Shaping a Nanobody Interface with a Bacterial Methyltransferase Domain

The starting design is a 121-residue nanobody modelled against a bacterial methyltransferase type 11 domain-containing protein.

Target sequence: MSSAAQHPNTEADTEAGQAVYSPWVLRVYDFWVLALSNRLAWRCSSPRILAHYDAHVGARHLDVGVGSGWFLDRARFPASPELWLLDLNANSLRFTAERVARYQPKSVRADVLAPVDLPAGHFESIALNYLMHCLPGGFESKGAAFAHLAPALAPAGVLFGSTILNVGVDHNLFGRKLVSVYNDKGIFGNASDGLEGLRAALERSFEIVDIEVVGTVALFSARQPKP

Starting nanobody: QVQLQESGGGLVQPGGSLRLSCAASGFTFNEYFMSWVRQAPGEGREWVSVIFVFVDAAIYVDSVKGRFTIARDNVKNTLYLLMDSLKSDDTAVYYCAKITQSRYGDLYVYWGQGTQVTVSS

Structure prediction before any mutation:
Amino acid sequence: MSSAAQHPNTEADTEAGQAVYSPWVLRVYDFWVLALSNRLAWRCSSPRILAHYDAHVGARHLDVGVGSGWFLDRARFPASPELWLLDLNANSLRFTAERVARYQPKSVRADVLAPVDLPAGHFESIALNYLMHCLPGGFESKGAAFAHLAPALAPAGVLFGSTILNVGVDHNLFGRKLVSVYNDKGIFGNASDGLEGLRAALERSFEIVDIEVVGTVALFSARQPKP
Amino acid sequence: QVQLQESGGGLVQPGGSLRLSCAASGFTFNEYFMSWVRQAPGEGREWVSVIFVFVDAAIYVDSVKGRFTIARDNVKNTLYLLMDSLKSDDTAVYYCAKITQSRYGDLYVYWGQGTQVTVSS
Repeated sequence: MSSAAQHPNTEADTEAGQAVYSPWVLRVYDFWVLALSNRLAWRCSSPRILAHYDAHVGARHLDVGVGSGWFLDRARFPASPELWLLDLNANSLRFTAERVARYQPKSVRADVLAPVDLPAGHFESIALNYLMHCLPGGFESKGAAFAHLAPALAPAGVLFGSTILNVGVDHNLFGRKLVSVYNDKGIFGNASDGLEGLRAALERSFEIVDIEVVGTVALFSARQPKP
Repeated sequence: QVQLQESGGGLVQPGGSLRLSCAASGFTFNEYFMSWVRQAPGEGREWVSVIFVFVDAAIYVDSVKGRFTIARDNVKNTLYLLMDSLKSDDTAVYYCAKITQSRYGDLYVYWGQGTQVTVSS
């Protein structure tokens, strides 16, 4: 059978899209995430997540999974920070470093699901803000991220973050649809993410674990890394 | 394969109206942000409007607010831009765009071929 008579695809239609980090596109994306999905789907407002960040951020700080840098740009550091950024995505690192250039951050391109090369005991705070739901696998495997980061945390430091849960939370119609589509596309990896799995994963690496669920979002902190 | 095919452009006098259409195929239409982008002669591309996934919310660049309306028909997989009170400054090639996010956070934009809108007296 010949396919010569079928309608042609354009060159643009057969190529991967181009990554775009223009200010306007990122403003649209930030609006979707921060104004619409957080409030309407996940029912945990951006101010609440920022308050969690502000309550735990220290002066020697590592942000893991930096995204667009919106929360980091607005964080209220207790002093002029030593800021490190860690992400697998080079574009996210570059954009966020520019967004928070006033802190002259150090960028580390790494996969947190693999061992990372960070100074031992160095950080007063480590944030995984809105990250874990994007990582593949259940907490029994992706919880390795906590174990990889724990050695870099100072003895009195805090690892903290936020993540969108799927198990054991009540998603509304909009949230159920969005979780389903995003997991199907690989944007989320939270199909099996629940409070007990998160707690267990944190407790493998930390003596003190606190978790509060707001809407479908877990806001967590962990202290006293285990040897 | 993503396909976006714009139509409905043309020559119109100031104060006139046009409706642009974008036929979409090769993806599940209602699961993506869709946008109109325009490019005036000798200028860079300017985002005109975006319509969000799963909701009827849209945002517009300030210069077209109150004059342009973005809409989508999820049964026909078609994006629309209803343009009223057209001005000479609206003269541009108008592109339909699909916005997607990779699992690693990169934002990708897929473009159509464009349709010419010319507003002149």

Residues are numbered sequentially along each chain, without an antibody numbering scheme. The nanobody's CDR2 lies across two helical stretches of the target, one bearing V28, F31 and W32, the other F174, L178 and V181. Alongside it, CDR1 meets target W32 and K185, and framework residue W47 rests on target W24 and V25. CDR3 pairs its backbone with target Q18 and V20 and extends to the loops around target N89 and G186.

All structures and changes in binding described here are computed predictions, not measurements. Each round makes one mutation in the nanobody and compares the result with the incumbent, the best design so far.

Round 1. Q101F, in CDR3, leaves predicted binding essentially unchanged. Glutamine hydrogen-bonds to target Y29 and lies against both Y29 and I187, whereas phenylalanine keeps only the packing with Y29. Other contacts rearrange, with a hydrogen bond to target K185 passing from binder E31 to Y32. Gains and losses may cancel, and the starting design remains the incumbent.

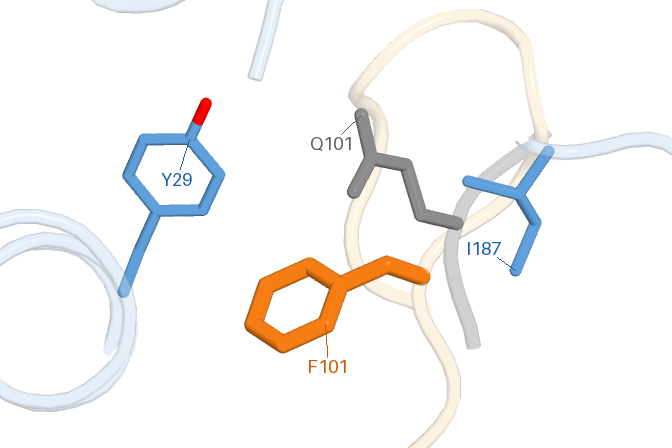
Q101F beside target Y29 and I187, with the old side chain in gray, the new one in orange and target residues in blue. These views use one predicted model apiece and draw its polar contacts as dashes; the text follows the consensus of the predictions, so the two can differ.

Round 2. With F54R, in CDR2, the nanobody is predicted to bind far worse. Phenylalanine sits against target F174, K177, L178 and V181, a largely hydrophobic helical face, while the arginine variant cannot be placed reliably. A positive charge probably suits neither the nonpolar surface nor the nearby lysine. F54 stays.

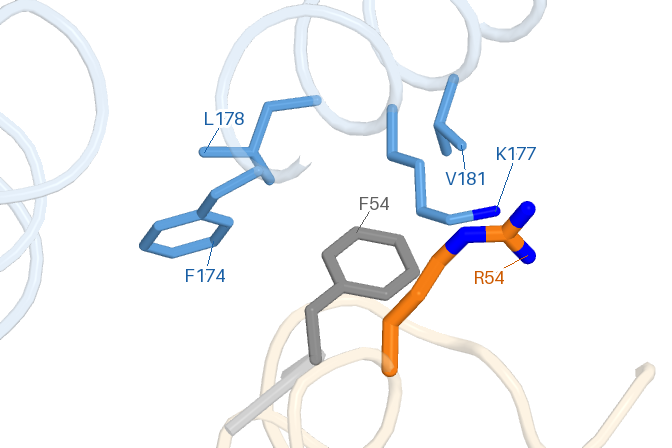
F54R with target F174, K177, L178 and V181.

Round 3. F54T is also strongly disfavored by the calculation. Again no dependable binding geometry emerges, so there are no new contacts to inspect. Threonine is uncharged, which suggests that charge was not arginine's only difficulty: both mutations remove a broad nonpolar ring from the patch around target L178. The incumbent stands.

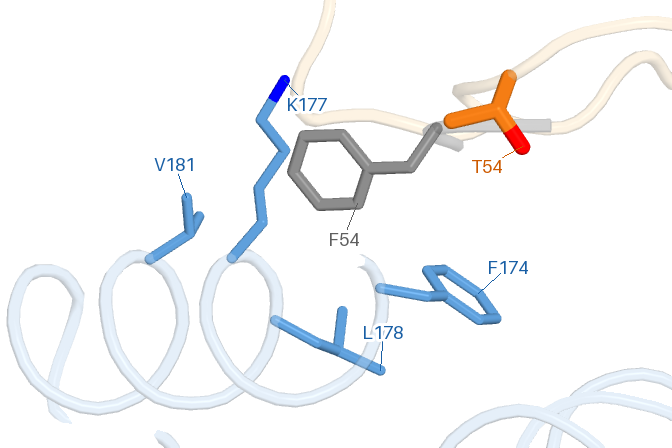
F54T, laid onto the incumbent's pose, with target F174, K177, L178 and V181.

Round 4. V53M, in CDR2, is predicted to improve binding greatly. Valine touches target W32, and the longer, flexible methionine keeps that contact while reaching target Y182. The nanobody shifts, bringing its I59 against target W24 and taking its Y110 off target G17. Bridging aromatic residues from the two helical stretches plausibly accounts for the gain. This variant becomes the incumbent.

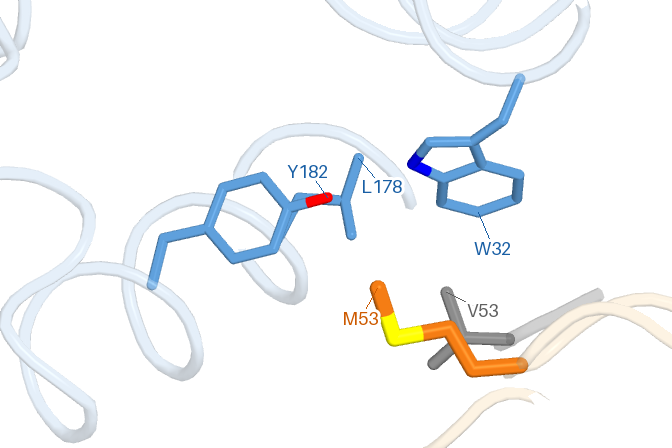
V53M with target W32, L178 and Y182.

Round 5. The F52H variant, altered in CDR2, is expected to be a much weaker binder. Phenylalanine nestles among target V28, F31, W32 and L36. Histidine retains only W32 from that group and touches target F174 as the pose moves, while binder M53 loses target Y182. The smaller, more polar ring seems a poor match for this hydrophobic cluster, and F52 is retained.

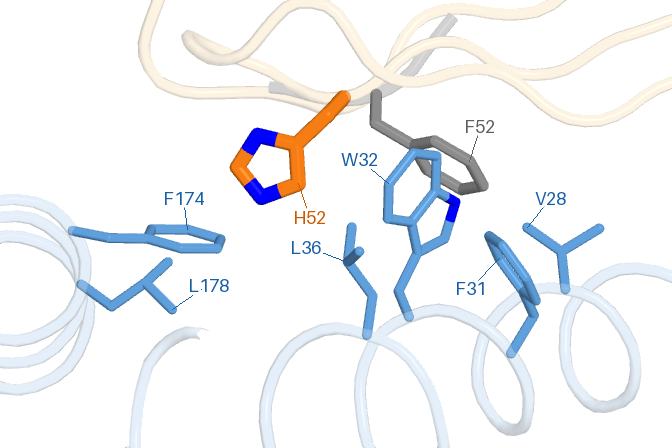
F52H with target V28, F31, W32, L36, F174 and L178.

Round 6. Y32Q, in CDR1, sharply reduces predicted binding. Tyrosine lies along target K185, and with glutamine the model finds no trustworthy arrangement of the complex. An aromatic ring offers a flat surface to lysine's long side chain and may also support the binder's own loop, although this contact alone hardly explains so large a loss. The mutation is dropped.

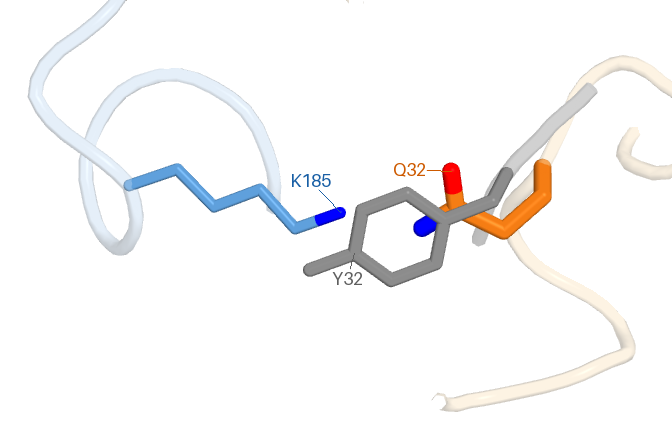
Y32Q next to target K185.

Round 7. L107I, in CDR3, is favored by the calculation. Both isomers form a main-chain hydrogen bond with target V20 and contact target Y29, but isoleucine also meets target V25 and L26. Meanwhile, contact with target I187 passes from binder Q101 to R103. Branching closer to the backbone appears to fit this helical surface better. I107 joins M53 in the incumbent.

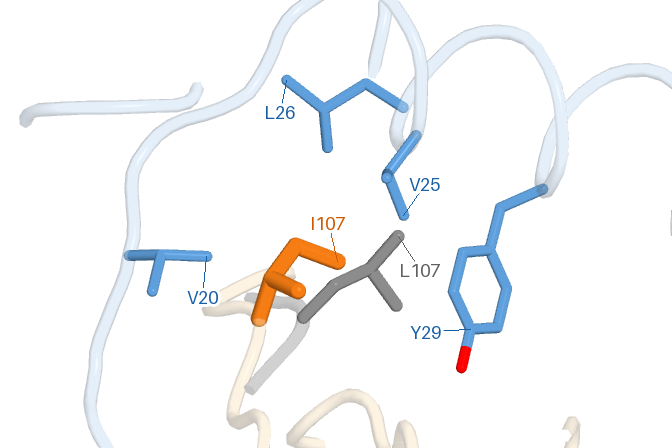
L107I with target V20, V25, L26 and Y29.

Round 8. After Q101Y, predicted binding is about the same. In the incumbent, glutamine simply rests against target Y29. Tyrosine does so too, adding packing with target V25 and a hydrogen bond to its backbone. Binder R103 and Y108 also gain contacts, while binder I99 loses target Y29. As with phenylalanine, an aromatic ring here brings no net advantage, so Q101 stays.

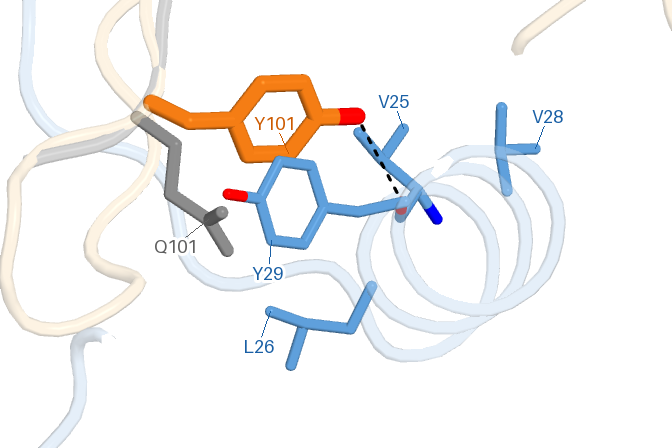
Q101Y with target V25, L26, V28 and Y29.

Round 9. I107N is predicted to impair binding. Asparagine preserves the main-chain bond to target V20 and still touches target V25 and Y29, but no longer L26. Elsewhere, binder F33 and D106 gain contacts as W47 and R103 lose some. Both leucine and asparagine miss target L26 and fare worse than isoleucine, suggesting that this site rewards a nonpolar side chain of the proper shape. I107 is kept.

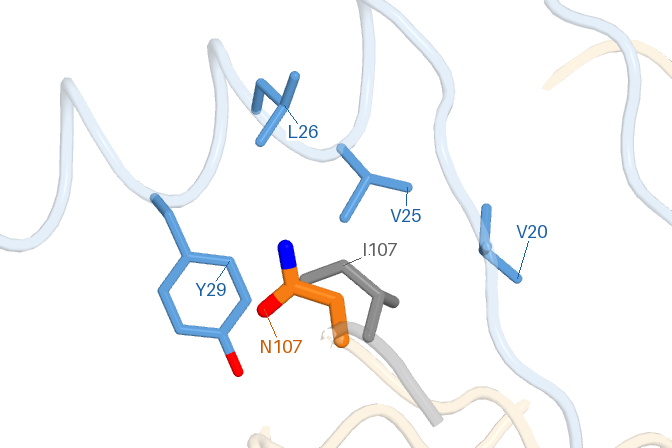
I107N with target V20, V25, L26 and Y29.

Round 10. The calculation disfavors A57F, in CDR2. Alanine only grazes target L36, whereas phenylalanine settles against target F31. However, binder R103 loses target I187, and the backbone of binder Y104 loses its hydrogen bond to target S92. The added bulk may disturb the seating of CDR3, outweighing the local gain. Alanine remains.

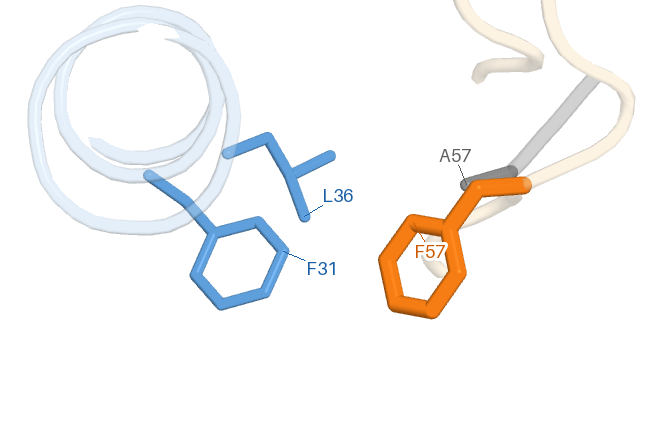
A57F near target F31 and L36.

Round 11. F33L, in CDR1, is expected to give a weaker binder. Phenylalanine spans target Y29 and W32, but leucine reaches only W32. The nanobody repositions, with new contacts at its Q101 and Y108 and losses at W47, I59 and R103. Hydrophobicity alone seems insufficient here, perhaps because a flat ring fits these aromatic neighbors better. The incumbent keeps F33.

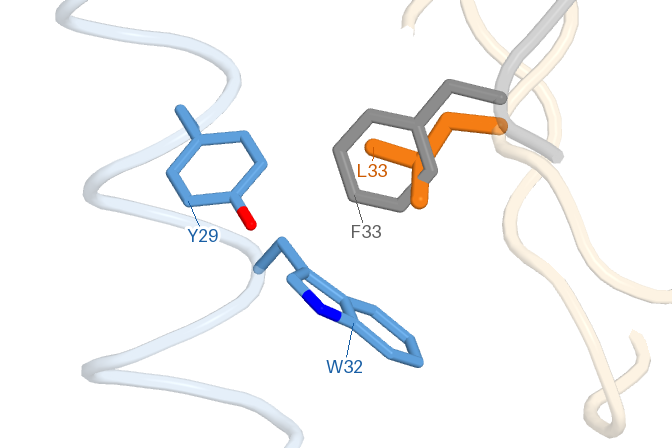
F33L with target Y29 and W32.

Round 12. Predicted binding is reduced by D106S, in CDR3. Aspartate hydrogen-bonds to target N89, while serine scarcely reaches target Y21 and N89. Nearby, binder R103 and Y104 also lose hydrogen bonds. Serine is probably too short to replace the carboxylate, which may help hold this part of the loop against the target. D106 stays.

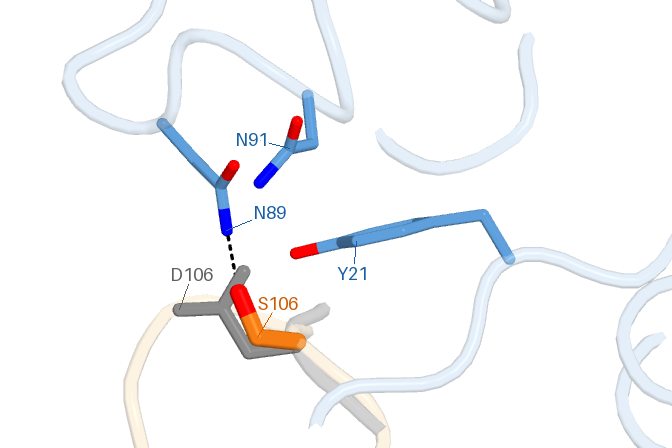
D106S with target Y21, N89 and N91.

Round 13. The CDR3 variant R103S is predicted to bind worse. Arginine hydrogen-bonds to the backbone of target C134 and G186 and lies against these residues as well as P136 and I187. Serine keeps only a contact with G186, and binder Y104 and W111 lose hydrogen bonds too. Arginine's reach and hydrogen-bond donors apparently let it link these target loops, and it is retained.

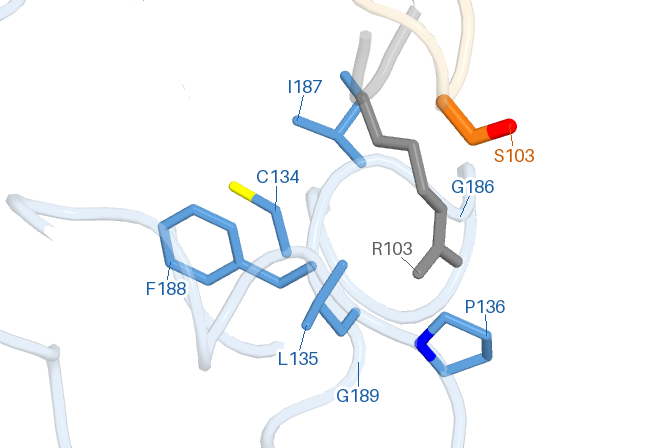
R103S with target C134 to P136 and G186 to G189.

Round 14. With I99L, in CDR3, predicted binding is improved. Isoleucine packs against target Y29, whereas leucine only brushes target V25 and Y29, and nothing is gained elsewhere. The contacts do not explain this result, though leucine might suit the loop's own conformation better. L99 is carried forward with M53 and I107.

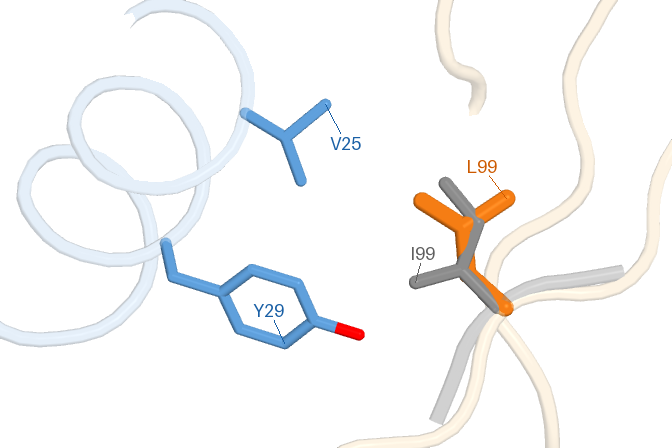
I99L with target V25 and Y29.

Round 15. Y104G, in CDR3, makes little difference to predicted binding. Tyrosine lies against target L88 and N89, and its backbone hydrogen-bonds to target N89 and S92. Glycine retains only the backbone bond to N89. The ring and the bond to S92 therefore seem to contribute little overall, which cautions against blaming that bond's loss for earlier outcomes. The incumbent stands.

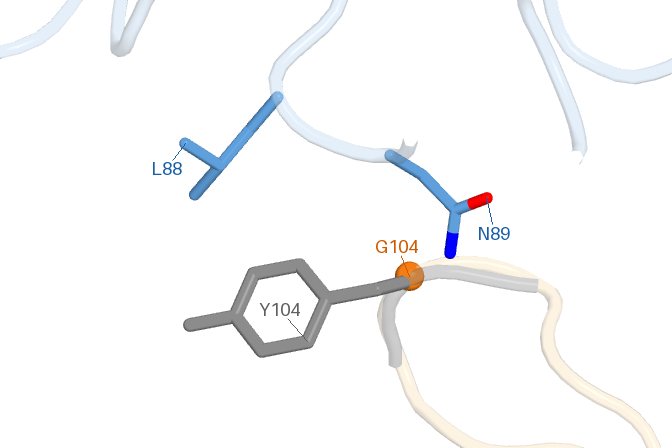
Y104G with target L88 and N89.

Round 16. Y110R, at the end of CDR3, is neither favored nor disfavored by the calculation. Tyrosine covers target T14, E15 and G17. Arginine instead contacts target A16 and G17 and hydrogen-bonds to the backbone of target E15. This stretch seems to accept either arrangement, and Y110 stays.

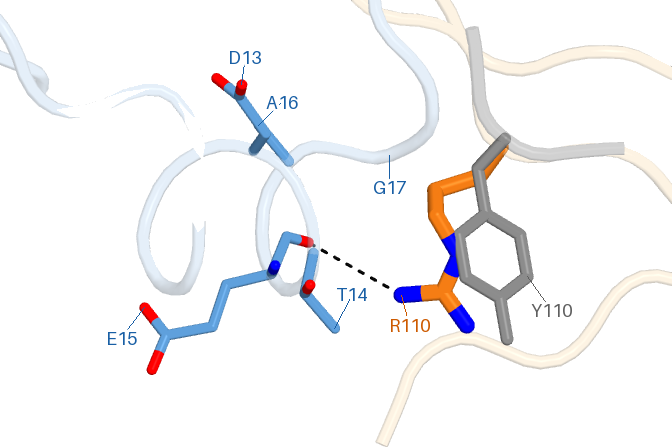
Y110R with target D13, T14, E15, A16 and G17.

The best design overall is the incumbent from round 14, carrying V53M, I99L and L107I. It is predicted to bind far better than the starting nanobody, and its interface is modelled with confidence.

Final sequence: QVQLQESGGGLVQPGGSLRLSCAASGFTFNEYFMSWVRQAPGEGREWVSVIFMFVDAAIYVDSVKGRFTIARDNVKNTLYLLMDSLKSDDTAVYYCAKLTQSRYGDIYVYWGQGTQVTVSS

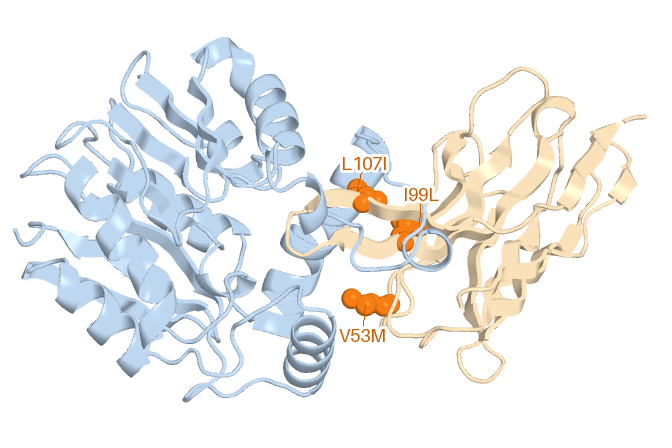
The whole final complex, with the target in pale blue, the binder in pale orange and the side chains that differ from the start as orange spheres.

Against this target, the predictions chiefly favor large nonpolar side chains on the helical surfaces. Binder F52 and F54 supply aromatic rings to the clusters around target W32 and L178, and M53 reaches from target W32 to Y182. In CDR1, the aromatic Y32 and F33 are preferred to the replacements tried. In CDR3, the calculation favors isoleucine at 107 against target V25, L26 and Y29, and leucine at 99 for reasons the contacts leave open. The target's loops call for polar partners with enough reach: binder R103 for the backbone of target C134 and G186, and binder D106 for target N89.

The predictions argue against polar replacements at binder positions 32, 52, 54 and 107, against shortening 103 or 106 to serine, and against a bulky ring at 57. Binder positions 101, 104 and 110 tolerate the mutations tried, with no clear change in predicted binding even when their contacts change.